Biochemist: The target is a bacterial HPt domain-containing protein: MITIEKLNSFGADTTDGLERCFGNESLYLKLVTTIPEDSTFERLNQKIAEKNLDGAFEAAHALKGVLGNLSLTPLYEIAVEITELLRNRTQMDYSELLAKFFAKKDELGKLCAE

The starting nanobody, numbered sequentially, is: QVQLVETGGGLVQPGGSLRLSCTASGFTVGDYLMNWVRQAPGKGLEWLSSIFSHGGIITYADSVKGRFTISRDNAKNTLYLQMNSLQPDDTAVYFCARVNDDIGSEDPHYWGQGTQVTVSS

Structural biologist: All the structures and binding outcomes here are computed rather than measured.

Biochemist: Is P108K, in the binder's CDR3, deleterious to binding?

Structural biologist: No, it is predicted to be neutral, so the parent sequence stays. Proline rests against target E19. Lysine keeps that contact and forms a salt bridge with target D16, but approaches the positive R20, while binder H54 loses its hydrogen bond to target D38. Gains and losses may cancel.

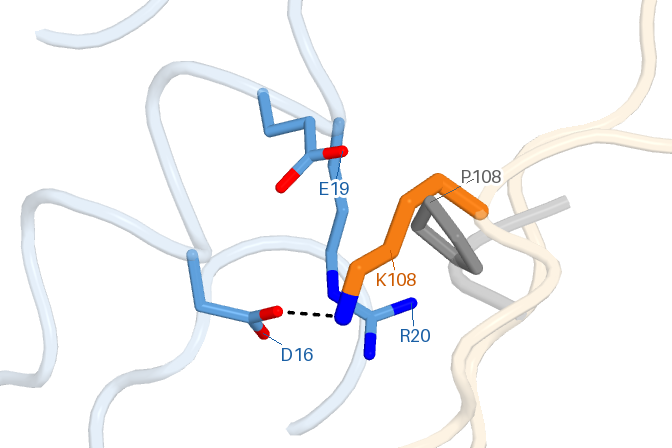
P108K, with the old side chain gray, the new one orange, and target D16, E19 and R20 blue. Dashes in these pictures mark polar contacts in a single prediction; the description keeps to bonds found in a majority of the models.

Biochemist: If we make T59I in CDR2, do we lose affinity?

Structural biologist: No, predicted affinity is kept. Threonine touches target L27 and K30; isoleucine also reaches L31, without evident benefit. T59 stays.

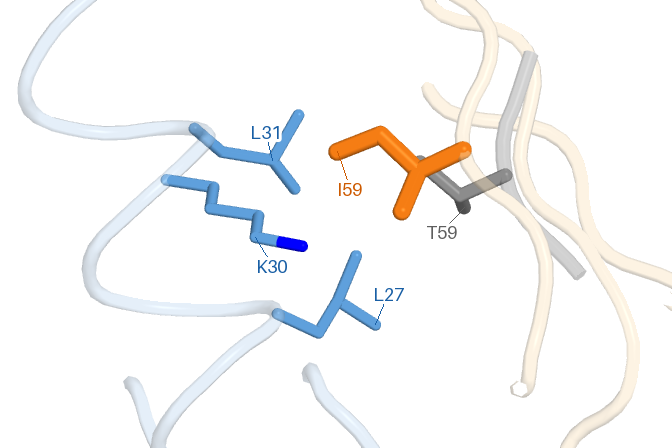
T59I with target L27, K30 and L31.

Biochemist: Rank I103F, in CDR3, against the parent sequence: which binds more strongly?

Structural biologist: The parent sequence, by a large predicted margin. Isoleucine fits against target G68, S71 and Y76. The variant cannot be placed reliably, so I can only suggest that a ring is too bulky there.

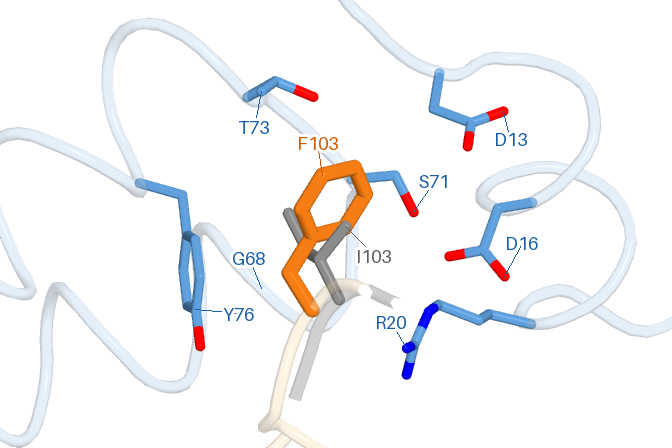
I103F with target G68, S71, Y76 and their neighbors.

Biochemist: Is S50R, in CDR2, deleterious?

Structural biologist: Yes, severely so in the prediction. Serine only grazes target L27, and arginine yields no dependable binding geometry. A long, charged side chain may lack room here.

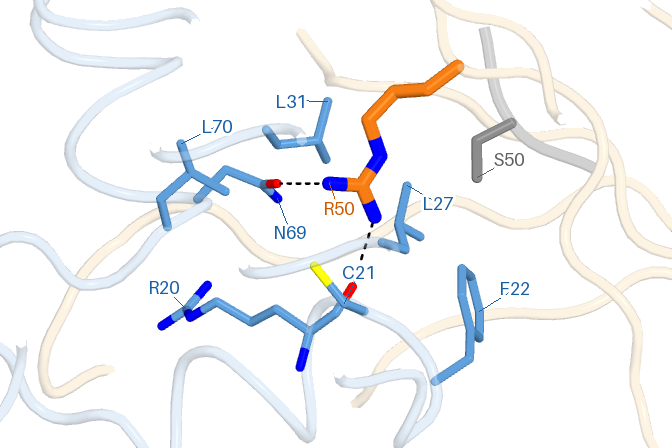
S50R amid target residues including F22, L27 and L31.

Biochemist: Do we lose affinity with T59W?

Structural biologist: No, it is expected to hold, though T59 again stays. Tryptophan touches target L27 and K30 as threonine does. Elsewhere, binder A97 meets target F22, and binder H54 loses its hydrogen bond to target D38. Position 59 seems tolerant of bulk.

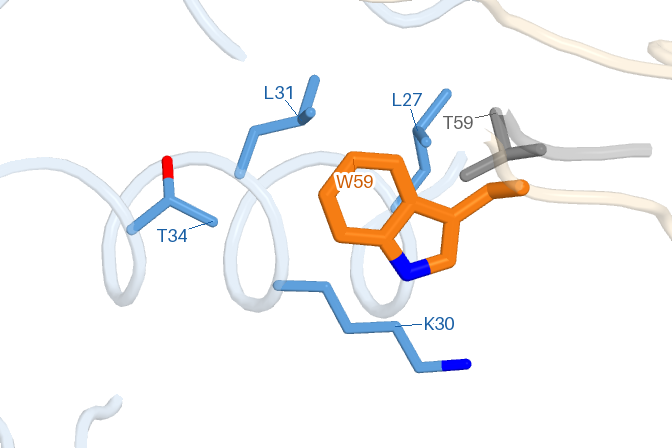
T59W with target L27, K30, L31 and T34.

Biochemist: Which binds more strongly, the CDR3 variant N100H or the parent sequence?

Structural biologist: The parent sequence is predicted to. Either residue hydrogen-bonds to target R20 through its own backbone, and binder L33 even gains contact with target N69, so the contacts don't explain the drop.

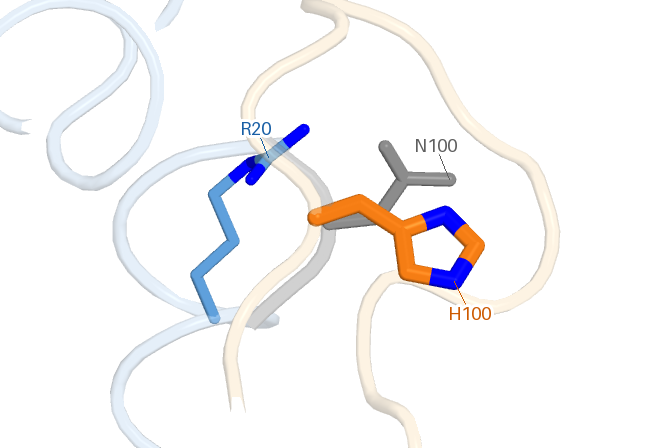
N100H beside target R20.

Biochemist: Does H109N, also in CDR3, harm binding?

Structural biologist: Yes, it is modelled as deleterious. Histidine lies against target R20 and F22 and hydrogen-bonds to the R20 backbone. Asparagine retains only F22, probably because it is too short to do both jobs.

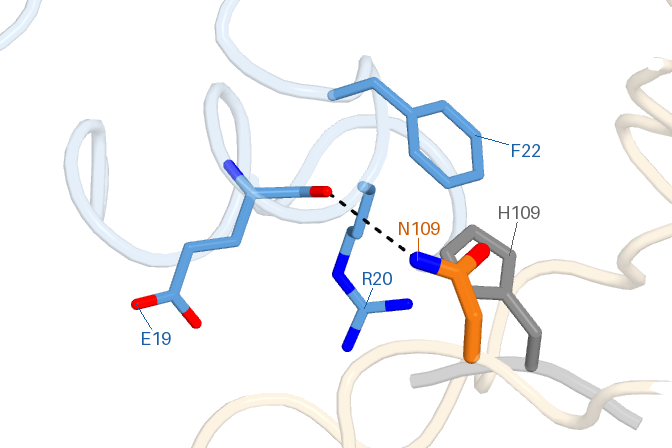
H109N with target E19, R20 and F22.

Biochemist: If we make D101N in that loop, does affinity fall?

Structural biologist: No, predicted affinity rises, and D101N enters the parent sequence. Aspartate sits against target G65 and G68; asparagine keeps G65 and hydrogen-bonds to target N69, as the backbone of binder N100 now does too. A neutral amide, able to donate hydrogen bonds, may suit this uncharged stretch of helix better than a carboxylate.

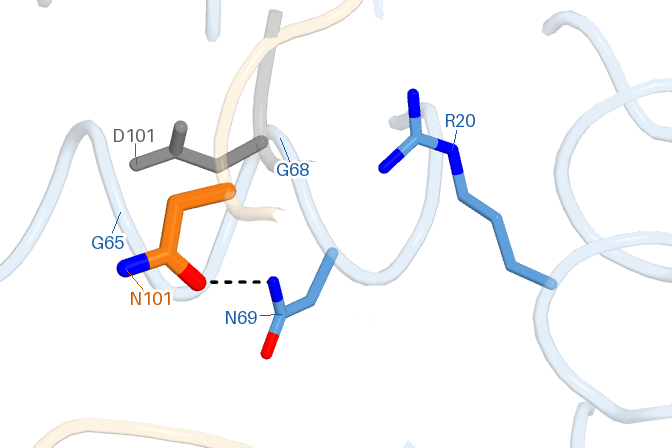
D101N with target R20, G65, G68 and N69.

Biochemist: How does N100W rank against this parent sequence?

Structural biologist: The parent sequence is computed to bind more strongly. Tryptophan keeps the backbone hydrogen bond to target R20 but loses the one to N69. Since histidine also fares worse, asparagine may help shape the loop.

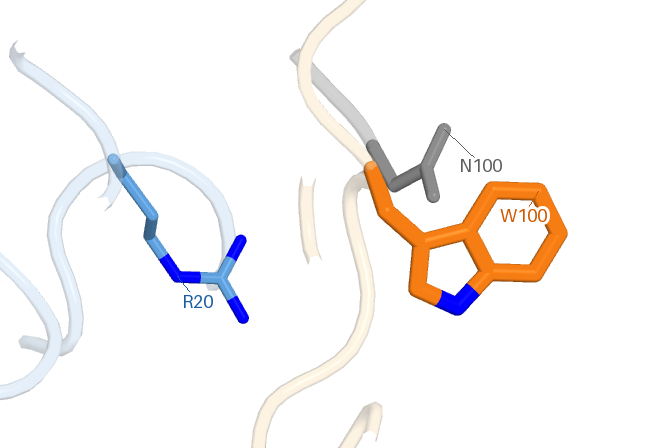
N100W beside target R20.

Biochemist: Is S53P, in CDR2, deleterious?

Structural biologist: Yes, predicted binding is far weaker. Proline settles against target V66, which serine hardly reaches, but binder L33 leaves target L31, and binder F52 leaves target N69 and L70. The rigid ring may distort the loop at its neighbors' expense.

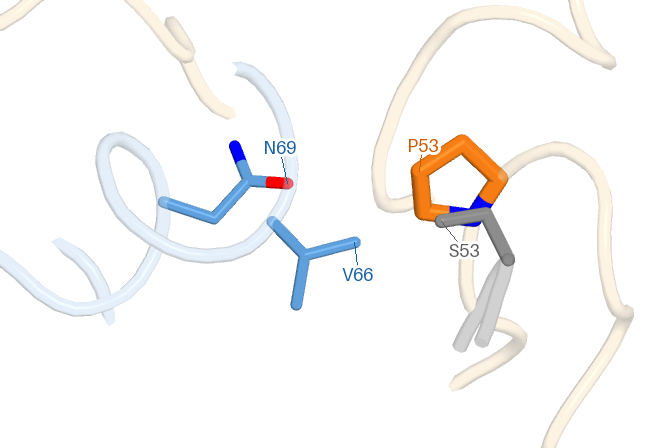
S53P with target V66 and N69.

Biochemist: Does H54D, next door, cost us affinity?

Structural biologist: No, modelled affinity is about the same, and H54 stays. Histidine touches and hydrogen-bonds to target D38, whereas aspartate makes a salt bridge with target R43. One polar interaction apparently substitutes for another.

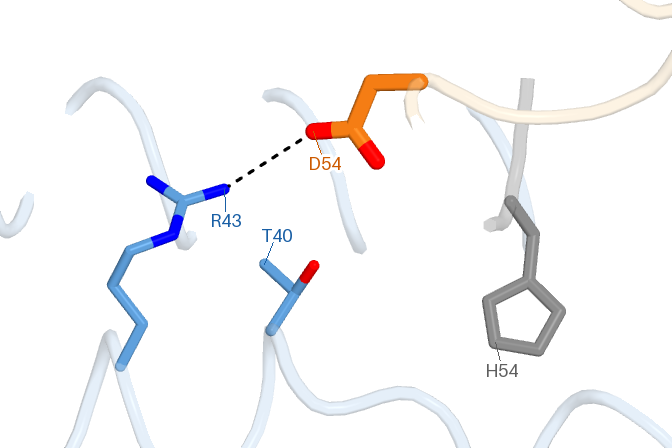
H54D with target T40 and R43, the old binder overlaid on the new pose.

Biochemist: Rank N101L against the parent sequence.

Structural biologist: The parent sequence is predicted to bind far more strongly. Asparagine touches target G65 and hydrogen-bonds to N69, a bond leucine's side chain cannot make. That suggests a need for compact polarity, though the variant has no trustworthy structure to inspect.

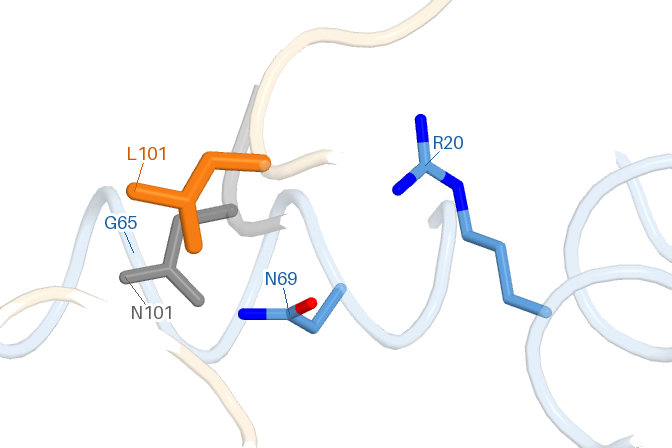
N101L with target R20, G65 and N69.

Biochemist: Is N35W, in CDR1, harmful to binding?

Structural biologist: Yes, according to the prediction. Tryptophan keeps asparagine's contact with target F22 and adds packing against target R20 and a hydrogen bond to its backbone. However, binder L33, A97 and P108 lose target L31, F22 and E19, respectively. The large ring may crowd out more than it contributes.

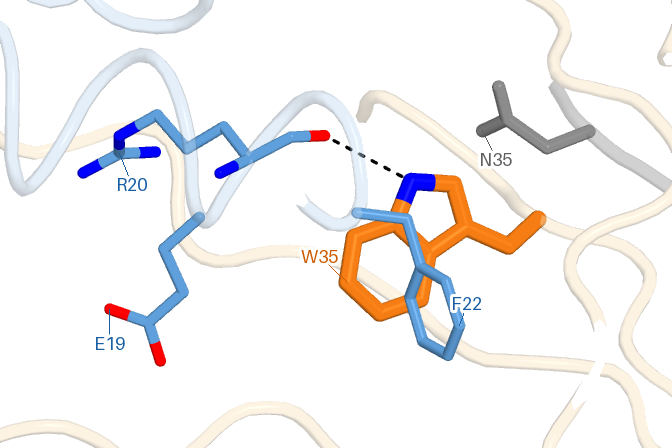
N35W with target E19, R20 and F22.

Biochemist: If we make I103P, do we lose affinity?

Structural biologist: Yes, computed affinity falls. Proline keeps target G68 and Y76 but gives up S71. Binder G104 gains a backbone hydrogen bond to target D16, while binder N100 loses its bond to target N69. With phenylalanine also disfavored, isoleucine's particular shape seems to matter.

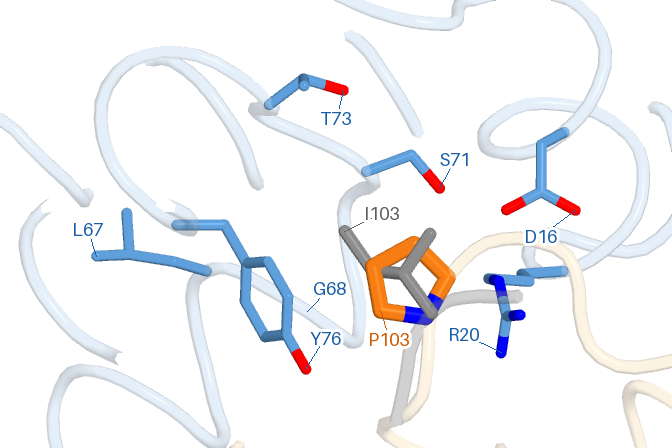
I103P amid target residues including D16, G68, S71 and Y76.

Biochemist: Which is stronger, H109W or the parent sequence?

Structural biologist: The parent sequence, by far, in the prediction. Tryptophan preserves the hydrogen bond to target R20's backbone and the F22 contact, but trades packing against R20 for N69. The binder shifts: despite new contacts elsewhere, its N35 loses target F22, and its F52 loses target N69 and L70. Histidine's size, between asparagine and tryptophan, may fit best.

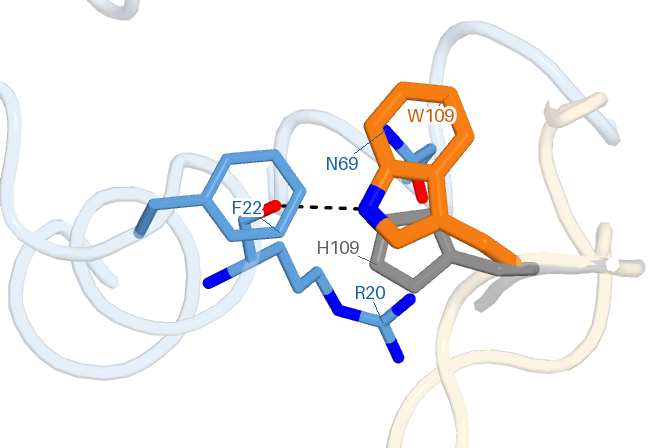
H109W with target R20, F22 and N69, the old binder overlaid on the new pose.

Biochemist: Is P108K deleterious when the parent sequence carries D101N?

Structural biologist: No, it is predicted to be advantageous, and is carried forward. Proline touches target E19 and R20; lysine keeps both and adds the salt bridge to D16, despite R20's like charge. Binder N101 exchanges its hydrogen bond to target N69 for contact with G68. This time binder H54 keeps its hold on target D38, which might explain the difference from the first trial.

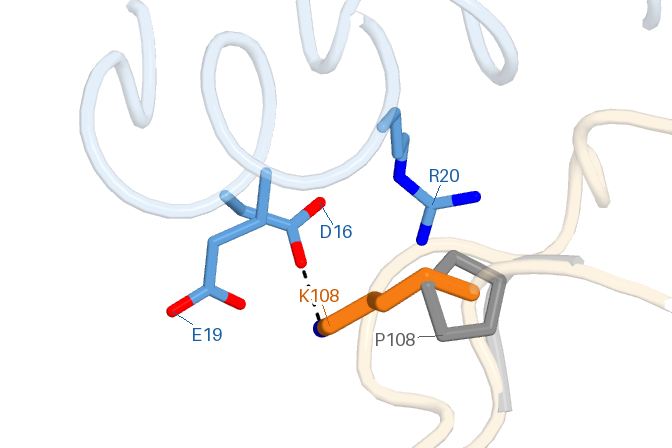
P108K with target D16, E19 and R20.

Biochemist: If we make L33F in CDR1, do we lose affinity?

Structural biologist: No, we are predicted to gain it, and L33F joins the parent sequence. Both residues touch target L31 and N69. Phenylalanine loses a backbone hydrogen bond to N69 but reaches target C21, while binder N101 leaves target G68 and recovers its bond to N69. The ring plausibly covers this largely hydrophobic patch more fully.

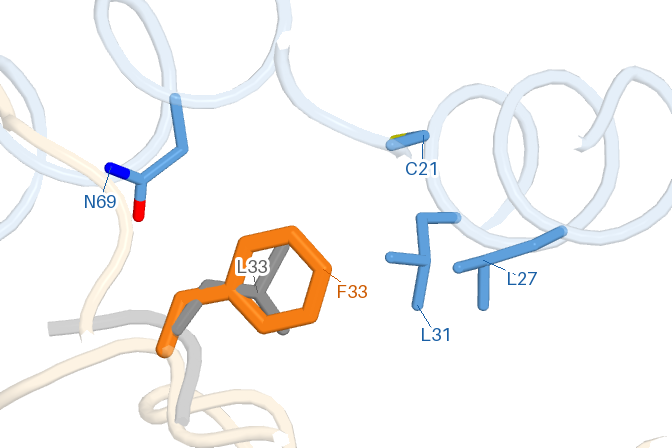
L33F with target C21, L27, L31 and N69.

Biochemist: Which design is best overall, and what does this target want?

Structural biologist: L33F+D101N+P108K, with a confidently modelled interface and far better predicted binding than the start: QVQLVETGGGLVQPGGSLRLSCTASGFTVGDYFMNWVRQAPGKGLEWLSSIFSHGGIITYADSVKGRFTISRDNAKNTLYLQMNSLQPDDTAVYFCARVNNDIGSEDKHYWGQGTQVTVSS

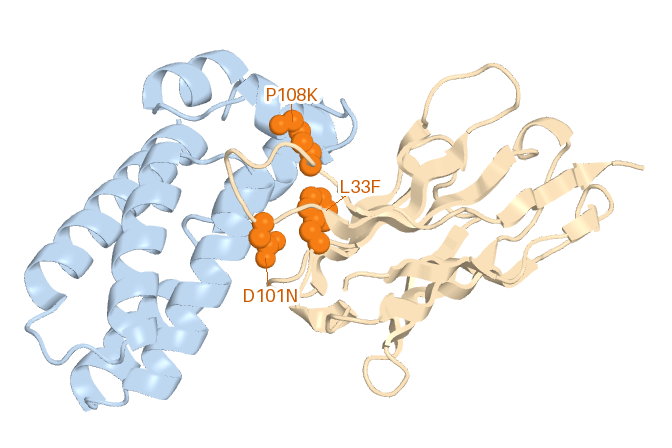
The final complex, with the target pale blue, the binder pale orange, and the side chains of L33F+D101N+P108K as orange spheres.

Structural biologist: The predictions favor aromatic packing around target L31 and N69, supplied by binder F33 and F52. Target F22 is surrounded by binder N35, V37, W47, A97, V99, H109 and W111, though of these only 35 and 109 are varied, and F52 is also untested.

In the binder's CDR3, they favor asparagines at 100 and 101 for backbone and side-chain hydrogen bonding to target N69, isoleucine at 103 against target G68, S71 and Y76, and histidine at 109 against target R20. Lysine at 108, facing target D16, helps with N101 present. Binder positions 54 and 59 tolerate the edits tried without benefiting.

The predictions argue against bulky replacements at binder positions 35, 50, 100, 103 and 109, proline at 53 or 103, leucine at 101, and shortening 109 to asparagine.